Antibody mutations against a GAF domain-containing protein

Target, a GAF domain-containing protein from Colwelliaceae: MEILSSLSVYLSNPRTSLNKKLLKICTTIKAAIPECDRVSIWLFCSDYSEMLTLMCVDEKGQQSIGEHLIASDYKDYFIHIIENEFLVASDARENEISKCFNNGYFKAHDIRSLLDITFKKDFIPLGIICCERTGDTTEWQPEDIKILKSISVKASLFISDNVSDTYASKSKEGIIKLLNS

Starting antibody Fv: VH: DVQLQESGPSLVKPSQTLSLTCSVTGDSKSSPFWSWIRKFPGNRLEYMGYVLGNLLERYNPSLKSRISITRDTSKNQYYLDLNSVTTEDTATYYCANNPYRYWGQGTLVTVSA VL: DIVLTQSPATLSVTPGNSVSLSCRASQSVGKDLHWYQQKSHESPRLLIKFASTLESGIPSRFSGSGSGTDFTLSINSVETEDFGMYFCQQLSLRSMTFGGGTKLEIK

Computed backbone of the complex, before any changes:
Amino acid sequence: MEILSSLSVYLSNPRTSLNKKLLKICTTIKAAIPECDRVSIWLFCSDYSEMLTLMCVDEKGQQSIGEHLIASDYKDYFIHIIENEFLVASDARENEISKCFNNGYFKAHDIRSLLDITFKKDFIPLGIICCERTGDTTEWQPEDIKILKSISVKASLFISDNVSDTYASKSKEGIIKLLNS
Amino acid sequence: DVQLQESGPSLVKPSQTLSLTCSVTGDSKSSPFWSWIRKFPGNRLEYMGYVLGNLLERYNPSLKSRISITRDTSKNQYYLDLNSVTTEDTATYYCANNPYRYWGQGTLVTVSA
Amino acid sequence: DIVLTQSPATLSVTPGNSVSLSCRASQSVGKDLHWYQQKSHESPRLLIKFASTLESGIPSRFSGSGSGTDFTLSINSVETEDFGMYFCQQLSLRSMTFGGGTKLEIK
């Protein structure tokens, strides 16, 4: 409750940049879910052929944007997350839905556990929030799932108000422009 | 705003394929979510299926072997094909977008010999 | 499959009175329940999304409530333009179903 109130106040401050607000969402999730050490927010392109990182805070606290994940490379995951809106993969490399990432995305970032939620504007999937554990697996607990869902409600309202459907076909350059405004 | 218009035959013989077109005009940013719905005599609505972008298509299981929804993005058109129709397929057919916020006007299709 | 049962099948009302229409789901749908109006010779119109959220442009005399399996559409002070069919719909990318409808008619 205090985490959600603090986040809502921070997101409503008109003097705080979009970049800082997205960072605050990621660091809030990292703080609320102790075993999560990497958080990323992704946006789908308009035809759902790919998604791009809107903001990522890695295990060292470093920010990044604009990583591409192509749906044809990770089809089982894209279909699942869009249809089911949630994935709990404590052993992500053995999970039937997420193991498609093993030789690419998971290897590149040493990801072992995945806890993901889709966010929407009305009926339309806009993107996902990914909570990840690097290095070793963790067993996601019910309280981790509950707090992620609660934070995601606040985050999705903010993102949908500040990122229109016209940005669904985003490029790295478009995301950089958005974040610098 | 998005505007949708169904077109196609008003009369189809049993065992033939019913083919309908949904033409889309208006607002520059179409939702990727496209569906077909039909209303039977007696006012019962039935969801038929949808497509989502280039990724996903889902059909009502009762229609799965008979139905196909396809698109031509260059023409802003979506298509319904329903194979092997019977008189029980007589209905008003609607296309819808976002996913059910915008509806076409509907087109009555009668299946009779 | 999820079955949506609407009741009553027909509801007769004098304009100015208030009514409530019921939709019951065979299993929990959370808040993924939506209400539509369809007048004679018109396409369906979205009234209420996510059980209780009024769609833009819909008069405030319409309201929705409920979650899980039991849902209600309420119309405060029915007007003559409100007569027609009302449908509930469960909508998710995995399952989409409509209720059988309630006909609202003049008493």

The site combines helix residues, including F78, I79, I82, E83 and N84, strand residues S49, I124 and P125, and loop residues, including D47, Y48, D122 and F123. Antibody residues are marked VH or VL, and unmarked residues belong to the target. Numbering runs sequentially along each chain.

Every structure and binding effect here is computed, and none is measured. Each mutant is built on and compared with the reference, the best design so far, initially the starting Fv.

1. How does VH P99S with VL L91F fare? Prediction: the pair is very harmful. VH P99 in CDR-H3 and VL L91 in CDR-L3 both rest against F123 in the reference. The mutant has no reliable pose, so its contacts cannot be read. A polar serine or a bulkier phenylalanine might spoil the fit around that ring.

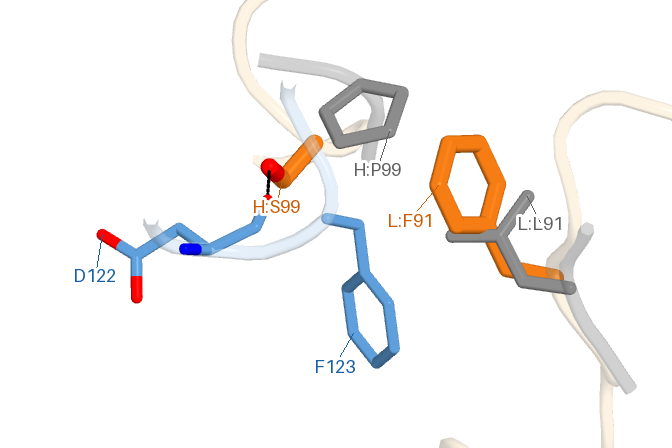
VH P99S and VL L91F beside D122 and F123, with old side chains gray, new ones orange and target residues blue. Throughout, dashed lines are the polar contacts of just the one model drawn; the text counts only contacts that most of the models share.

2. What does VH N54H/N98D do? Prediction: it is harmless, with no clear gain. In CDR-H2, VH N54 has no stable contact, whereas histidine lies against D47 and forms a backbone-to-backbone hydrogen bond with it. In CDR-H3, aspartate loses the light touch of VH N98 on F123 and I124. These small changes may cancel.

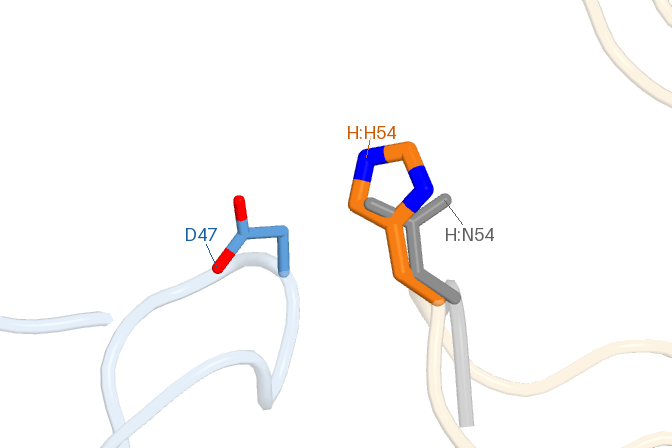
VH N54H beside D47.

3. What follows from VL M96G in CDR-L3? Prediction: this is a better binder and becomes the reference. Neither methionine nor glycine keeps a contact with the target, so contacts do not explain the gain. Glycine might let the loop settle differently.

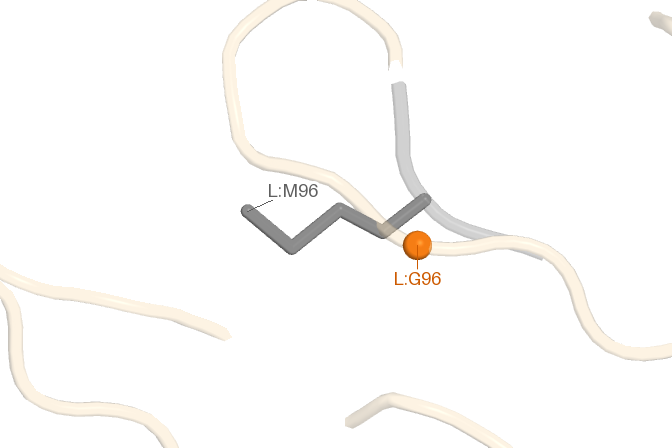
VL M96G, with no target residue close enough to draw.

4. What is the effect of VH L55N in CDR-H2? Prediction: it is very harmful. Leucine packs against the helix residues F78 and I79, while asparagine only grazes K75. The pose shifts, and VH F33 leaves I124. A new salt bridge from VH E57 to K75 evidently cannot make up for losing the hydrophobic contact.

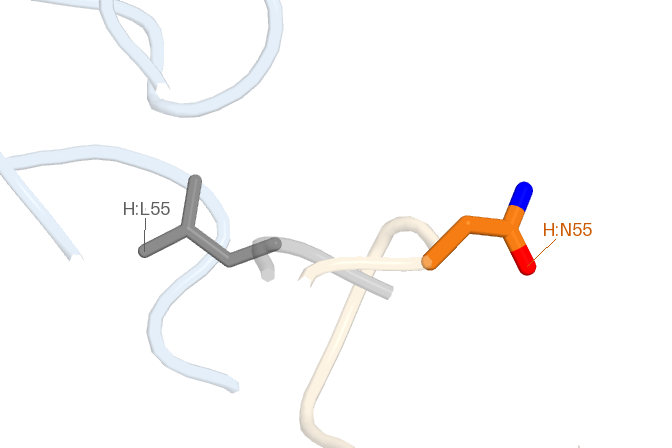
VH L55N, with the reference superposed on the new pose and no target residue close enough to draw.

5. And VH L55A? Prediction: a much poorer binder. Alanine contacts S49 instead of F78 and I79, and the pose moves again. Since alanine is nonpolar, this position seems to need bulk as well as hydrophobicity.

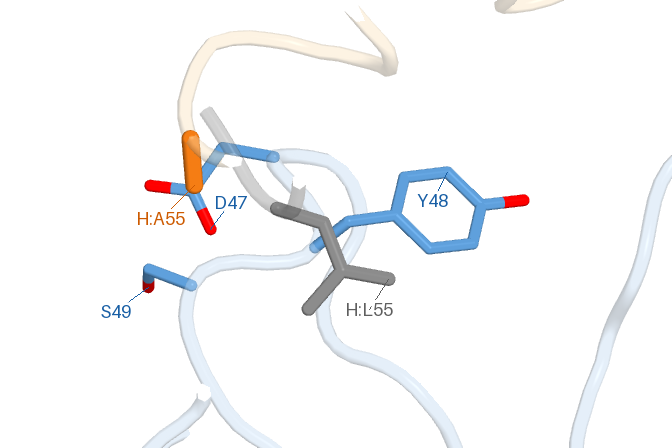
VH L55A near D47, Y48 and S49, with the reference superposed on the new pose.

6. How does VH S30I with VL R94K compare? Prediction: the pair is helpful, and the mutant becomes the reference. In CDR-L3, VL R94 initially touches E83 and N84 but has no stable contact once VL M96G is present; lysine hydrogen-bonds to N84. In CDR-H1, VH S30 brushes Y167, and isoleucine makes no lasting contact. The lysine is the likelier contributor, though neither mutation is tested alone.

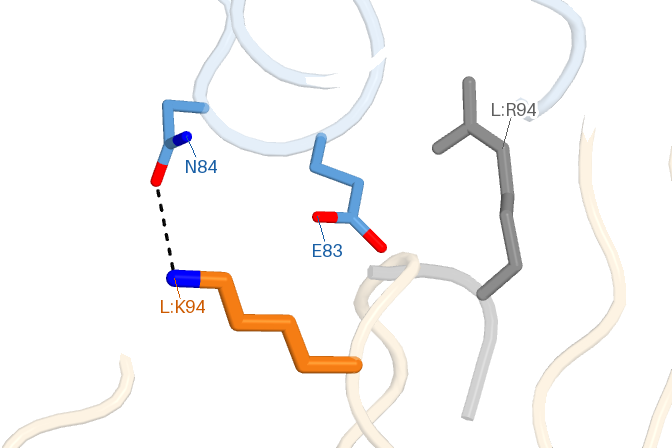
VL R94K near E83 and N84, with the reference superposed on the new pose.

7. What does VH S31G do in CDR-H1? Prediction: it is harmful. Serine sits against I124, and glycine has no side chain to do so. VH L56 also loses I79, suggesting that the missing contact or added flexibility affects the wider fit.

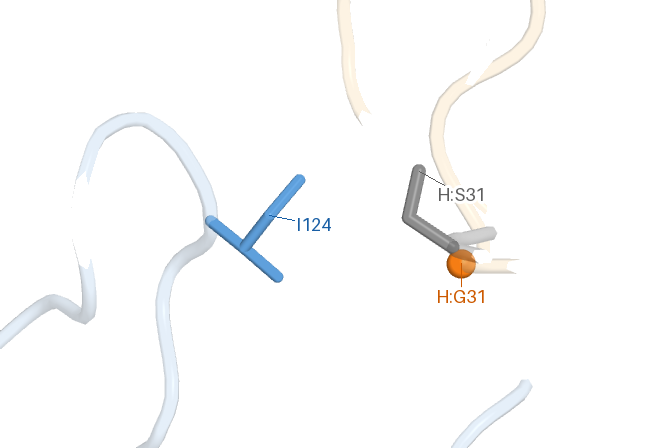
VH S31G beside I124.

8. How does VH N54Y with VL K94L fare? Prediction: a poorer binder. VH N54 has a backbone hydrogen bond to D47 in the current reference, and tyrosine loses it. Leucine cannot replace the hydrogen bond from VL K94 to N84 and merely skims F123. VH L55 also leaves Y48 and F78. Either mutation could be responsible.

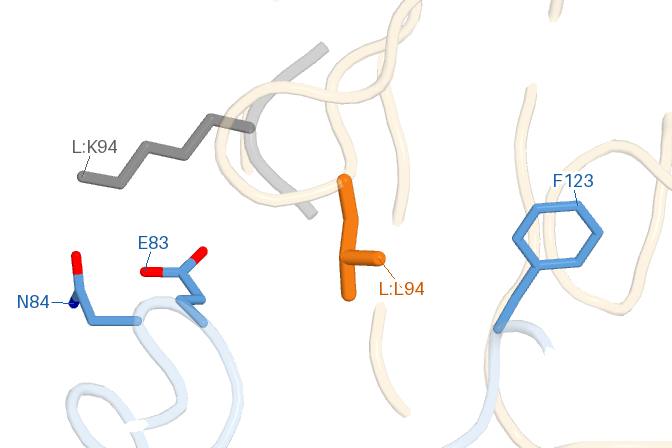
VL K94L near E83, N84 and F123.

9. What about VH P99L? Prediction: the mutation is harmful. Leucine keeps F123 and reaches D122, but the salt bridge from VH R101 to D122 disappears, as do the contacts of VH S31 and VH N98 with I124. Compact, rigid proline may hold CDR-H3 where its neighbors work best.

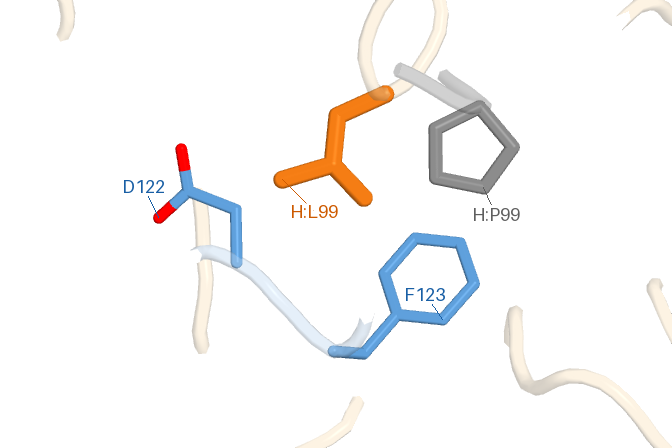
VH P99L beside D122 and F123.

10. What follows from VL H34F in CDR-L1? Prediction: the mutant is a poorer binder. Both rings contact F123, yet the same salt bridge and I124 contacts vanish as with VH P99L. Both mutants also bring VH F33 and VL L93 onto F123, so extra packing there appears not to repay those losses.

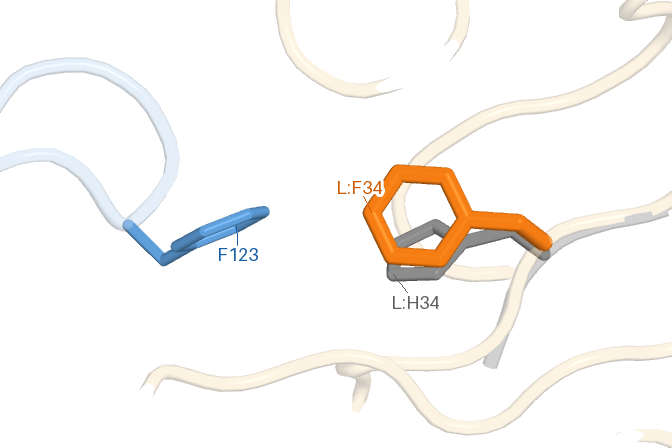
VL H34F beside F123, with the reference superposed on the new pose.

11. How does VH G53R/P99I compare? Prediction: it is very harmful. VH G53 in CDR-H2 lies just within reach of D47 and Y48, and VH P99 meets F123. No dependable pose emerges for the mutant. Arginine may lack room despite the nearby acid, or branched isoleucine may distort CDR-H3.

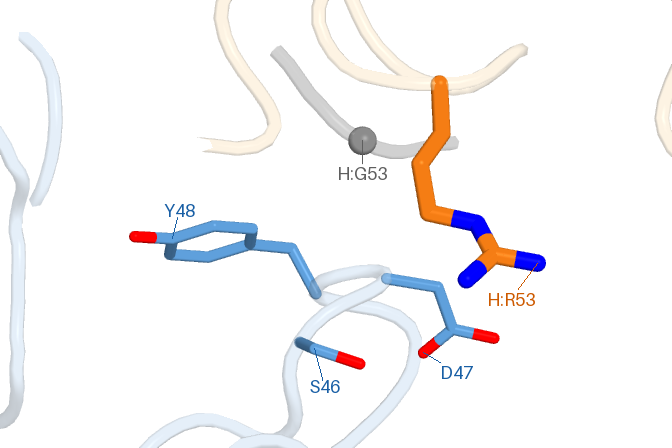
VH G53R near S46, D47 and Y48, with the mutant superposed on the reference pose.

12. What does VH R58K/R101G do? Prediction: the pair is harmful. Lysine preserves the CDR-H2 salt bridge to E83, whereas glycine removes the CDR-H3 salt bridge to D122. VL K49 also stops packing against D122. The lost charge is the more plausible cause, although it is not isolated.

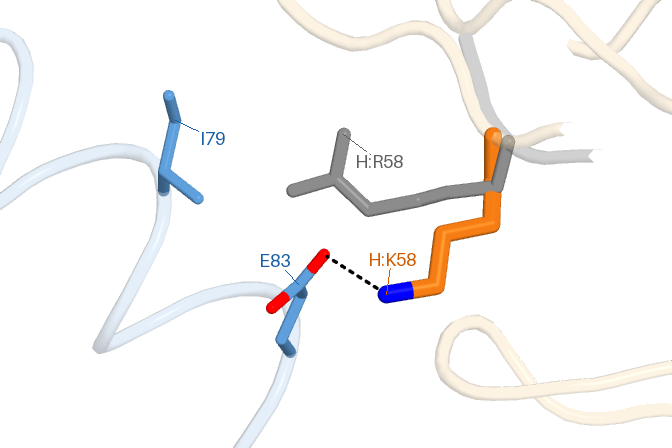
VH R58K near I79 and E83.

13. What is the effect of VH P32A/L55N? Prediction: a much poorer binder. In CDR-H1, alanine retains proline's contact with Y48. Asparagine gives up leucine's packing against Y48, F78, I79 and I82, and only brushes A71 and K75. The result for VH L55N alone suggests that it accounts for much of the loss.

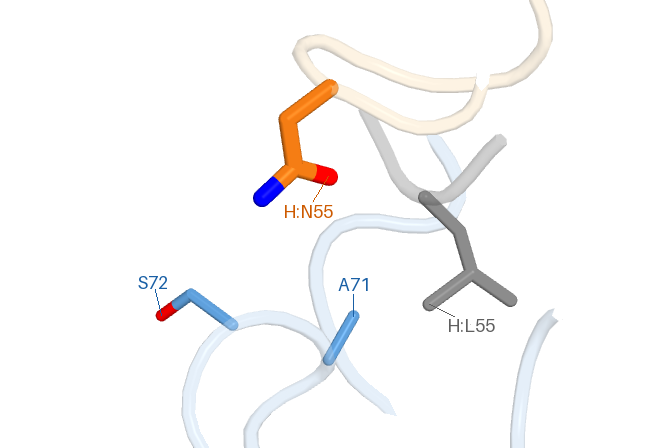
VH L55N near A71 and S72, with the reference superposed on the new pose.

14. How does VH F33I with VL K94L fare? Prediction: it is harmful. In CDR-H1, isoleucine keeps phenylalanine's contact with I124 and adds Y48. VL L94 again lacks the hydrogen bond to N84, and neighboring VL L93 leaves I82. Both mutants carrying VL K94L are predicted to be poorer, which casts suspicion on it without proving its role.

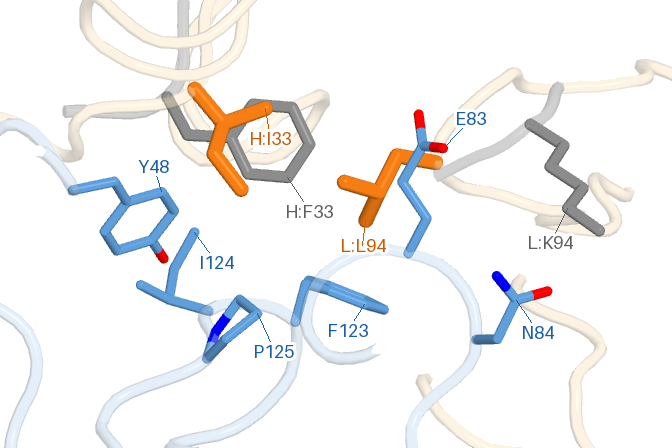
VH F33I and VL K94L among Y48, E83, N84, F123, I124 and P125.

15. And VH P32Q/F33I? Prediction: harmless, about level with the reference. Glutamine keeps Y48 and adds a hydrogen bond to D47, while isoleucine holds I124. Framework VH R71 gains a salt bridge to D47, but VH L55 loses I82 and VH L56 loses E83. VH position 33 apparently need not be aromatic, at least with this partner.

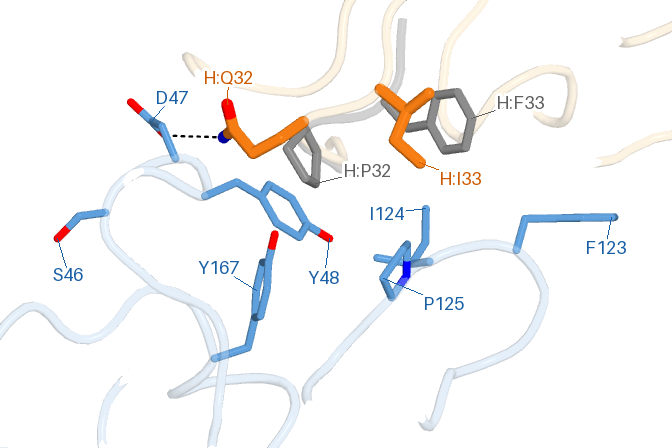
VH P32Q/F33I near D47, Y48, F123 and I124.

16. What follows from VH F33E/L52G? Prediction: the pair is very harmful. VH F33 covers I124, and VH L52 in CDR-H2 covers Y48 and P125. The mutant cannot be placed with confidence. A charge against a nonpolar surface and a gap where leucine sat could both contribute.

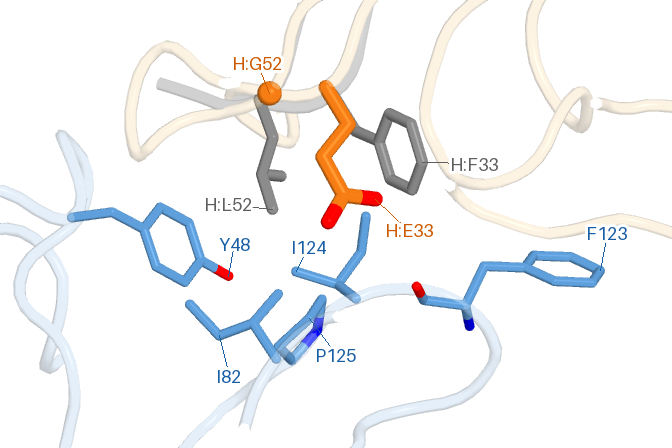
VH F33E/L52G near Y48, I82, F123, I124 and P125, with the mutant superposed on the reference pose.

17. How does VH I30S/L55I compare? Prediction: a better binder, and the new reference. VH I55 contacts the same Y48, F78, I79 and I82 as leucine, and the restored VH S30 lightly touches T166 and S169. VH R71 gains a salt bridge to D47, and VH N98 a hydrogen bond to D165. Isoleucine's branching may seat the loop better, but the two mutations cannot be separated.

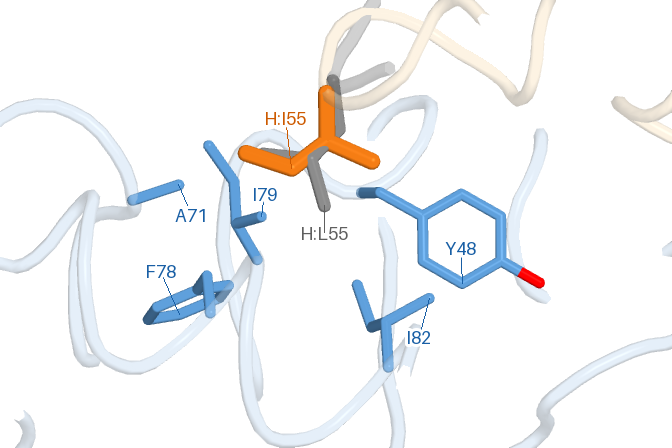
VH L55I among Y48, A71, F78, I79 and I82.

The best design carries VH L55I and VL R94K/M96G. It is a far better predicted binder than the starting Fv, and its interface is modelled with confidence.

Final Fv: VH: DVQLQESGPSLVKPSQTLSLTCSVTGDSKSSPFWSWIRKFPGNRLEYMGYVLGNILERYNPSLKSRISITRDTSKNQYYLDLNSVTTEDTATYYCANNPYRYWGQGTLVTVSA VL: DIVLTQSPATLSVTPGNSVSLSCRASQSVGKDLHWYQQKSHESPRLLIKFASTLESGIPSRFSGSGSGTDFTLSINSVETEDFGMYFCQQLSLKSGTFGGGTKLEIK

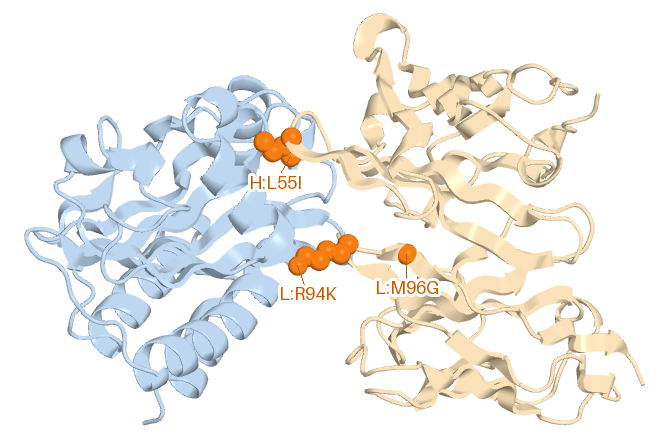
The final complex, with the target pale blue, the antibody pale orange and side chains that differ from the start as orange spheres.

Against this target, the predictions favor a bulky aliphatic side chain at VH 55, filling the patch of Y48, F78, I79 and I82. They favor keeping hydrophobic residues at VH 33 and VH 52 over I124, Y48 and P125, with VH S31 beside I124. Around F123, they favor the existing VH P99, VL H34 and VL L91, alongside VL F50.

At the acidic edges, the predictions favor positive partners: VH R101 and VL K49 for D122, VH R58 for E83 and VH R71 for D47. In CDR-L3 they favor glycine at VL 96 and probably lysine at VL 94, although in the final model that lysine rests on E83 without its hydrogen bond to N84.

The changes to avoid are a small or polar residue at VH 55, glycine at VH 31 and larger hydrophobic replacements around F123. On evidence from paired mutations only, the predictions also disfavor VH F33E, VH L52G, VH G53R, VH R101G and VL K94L.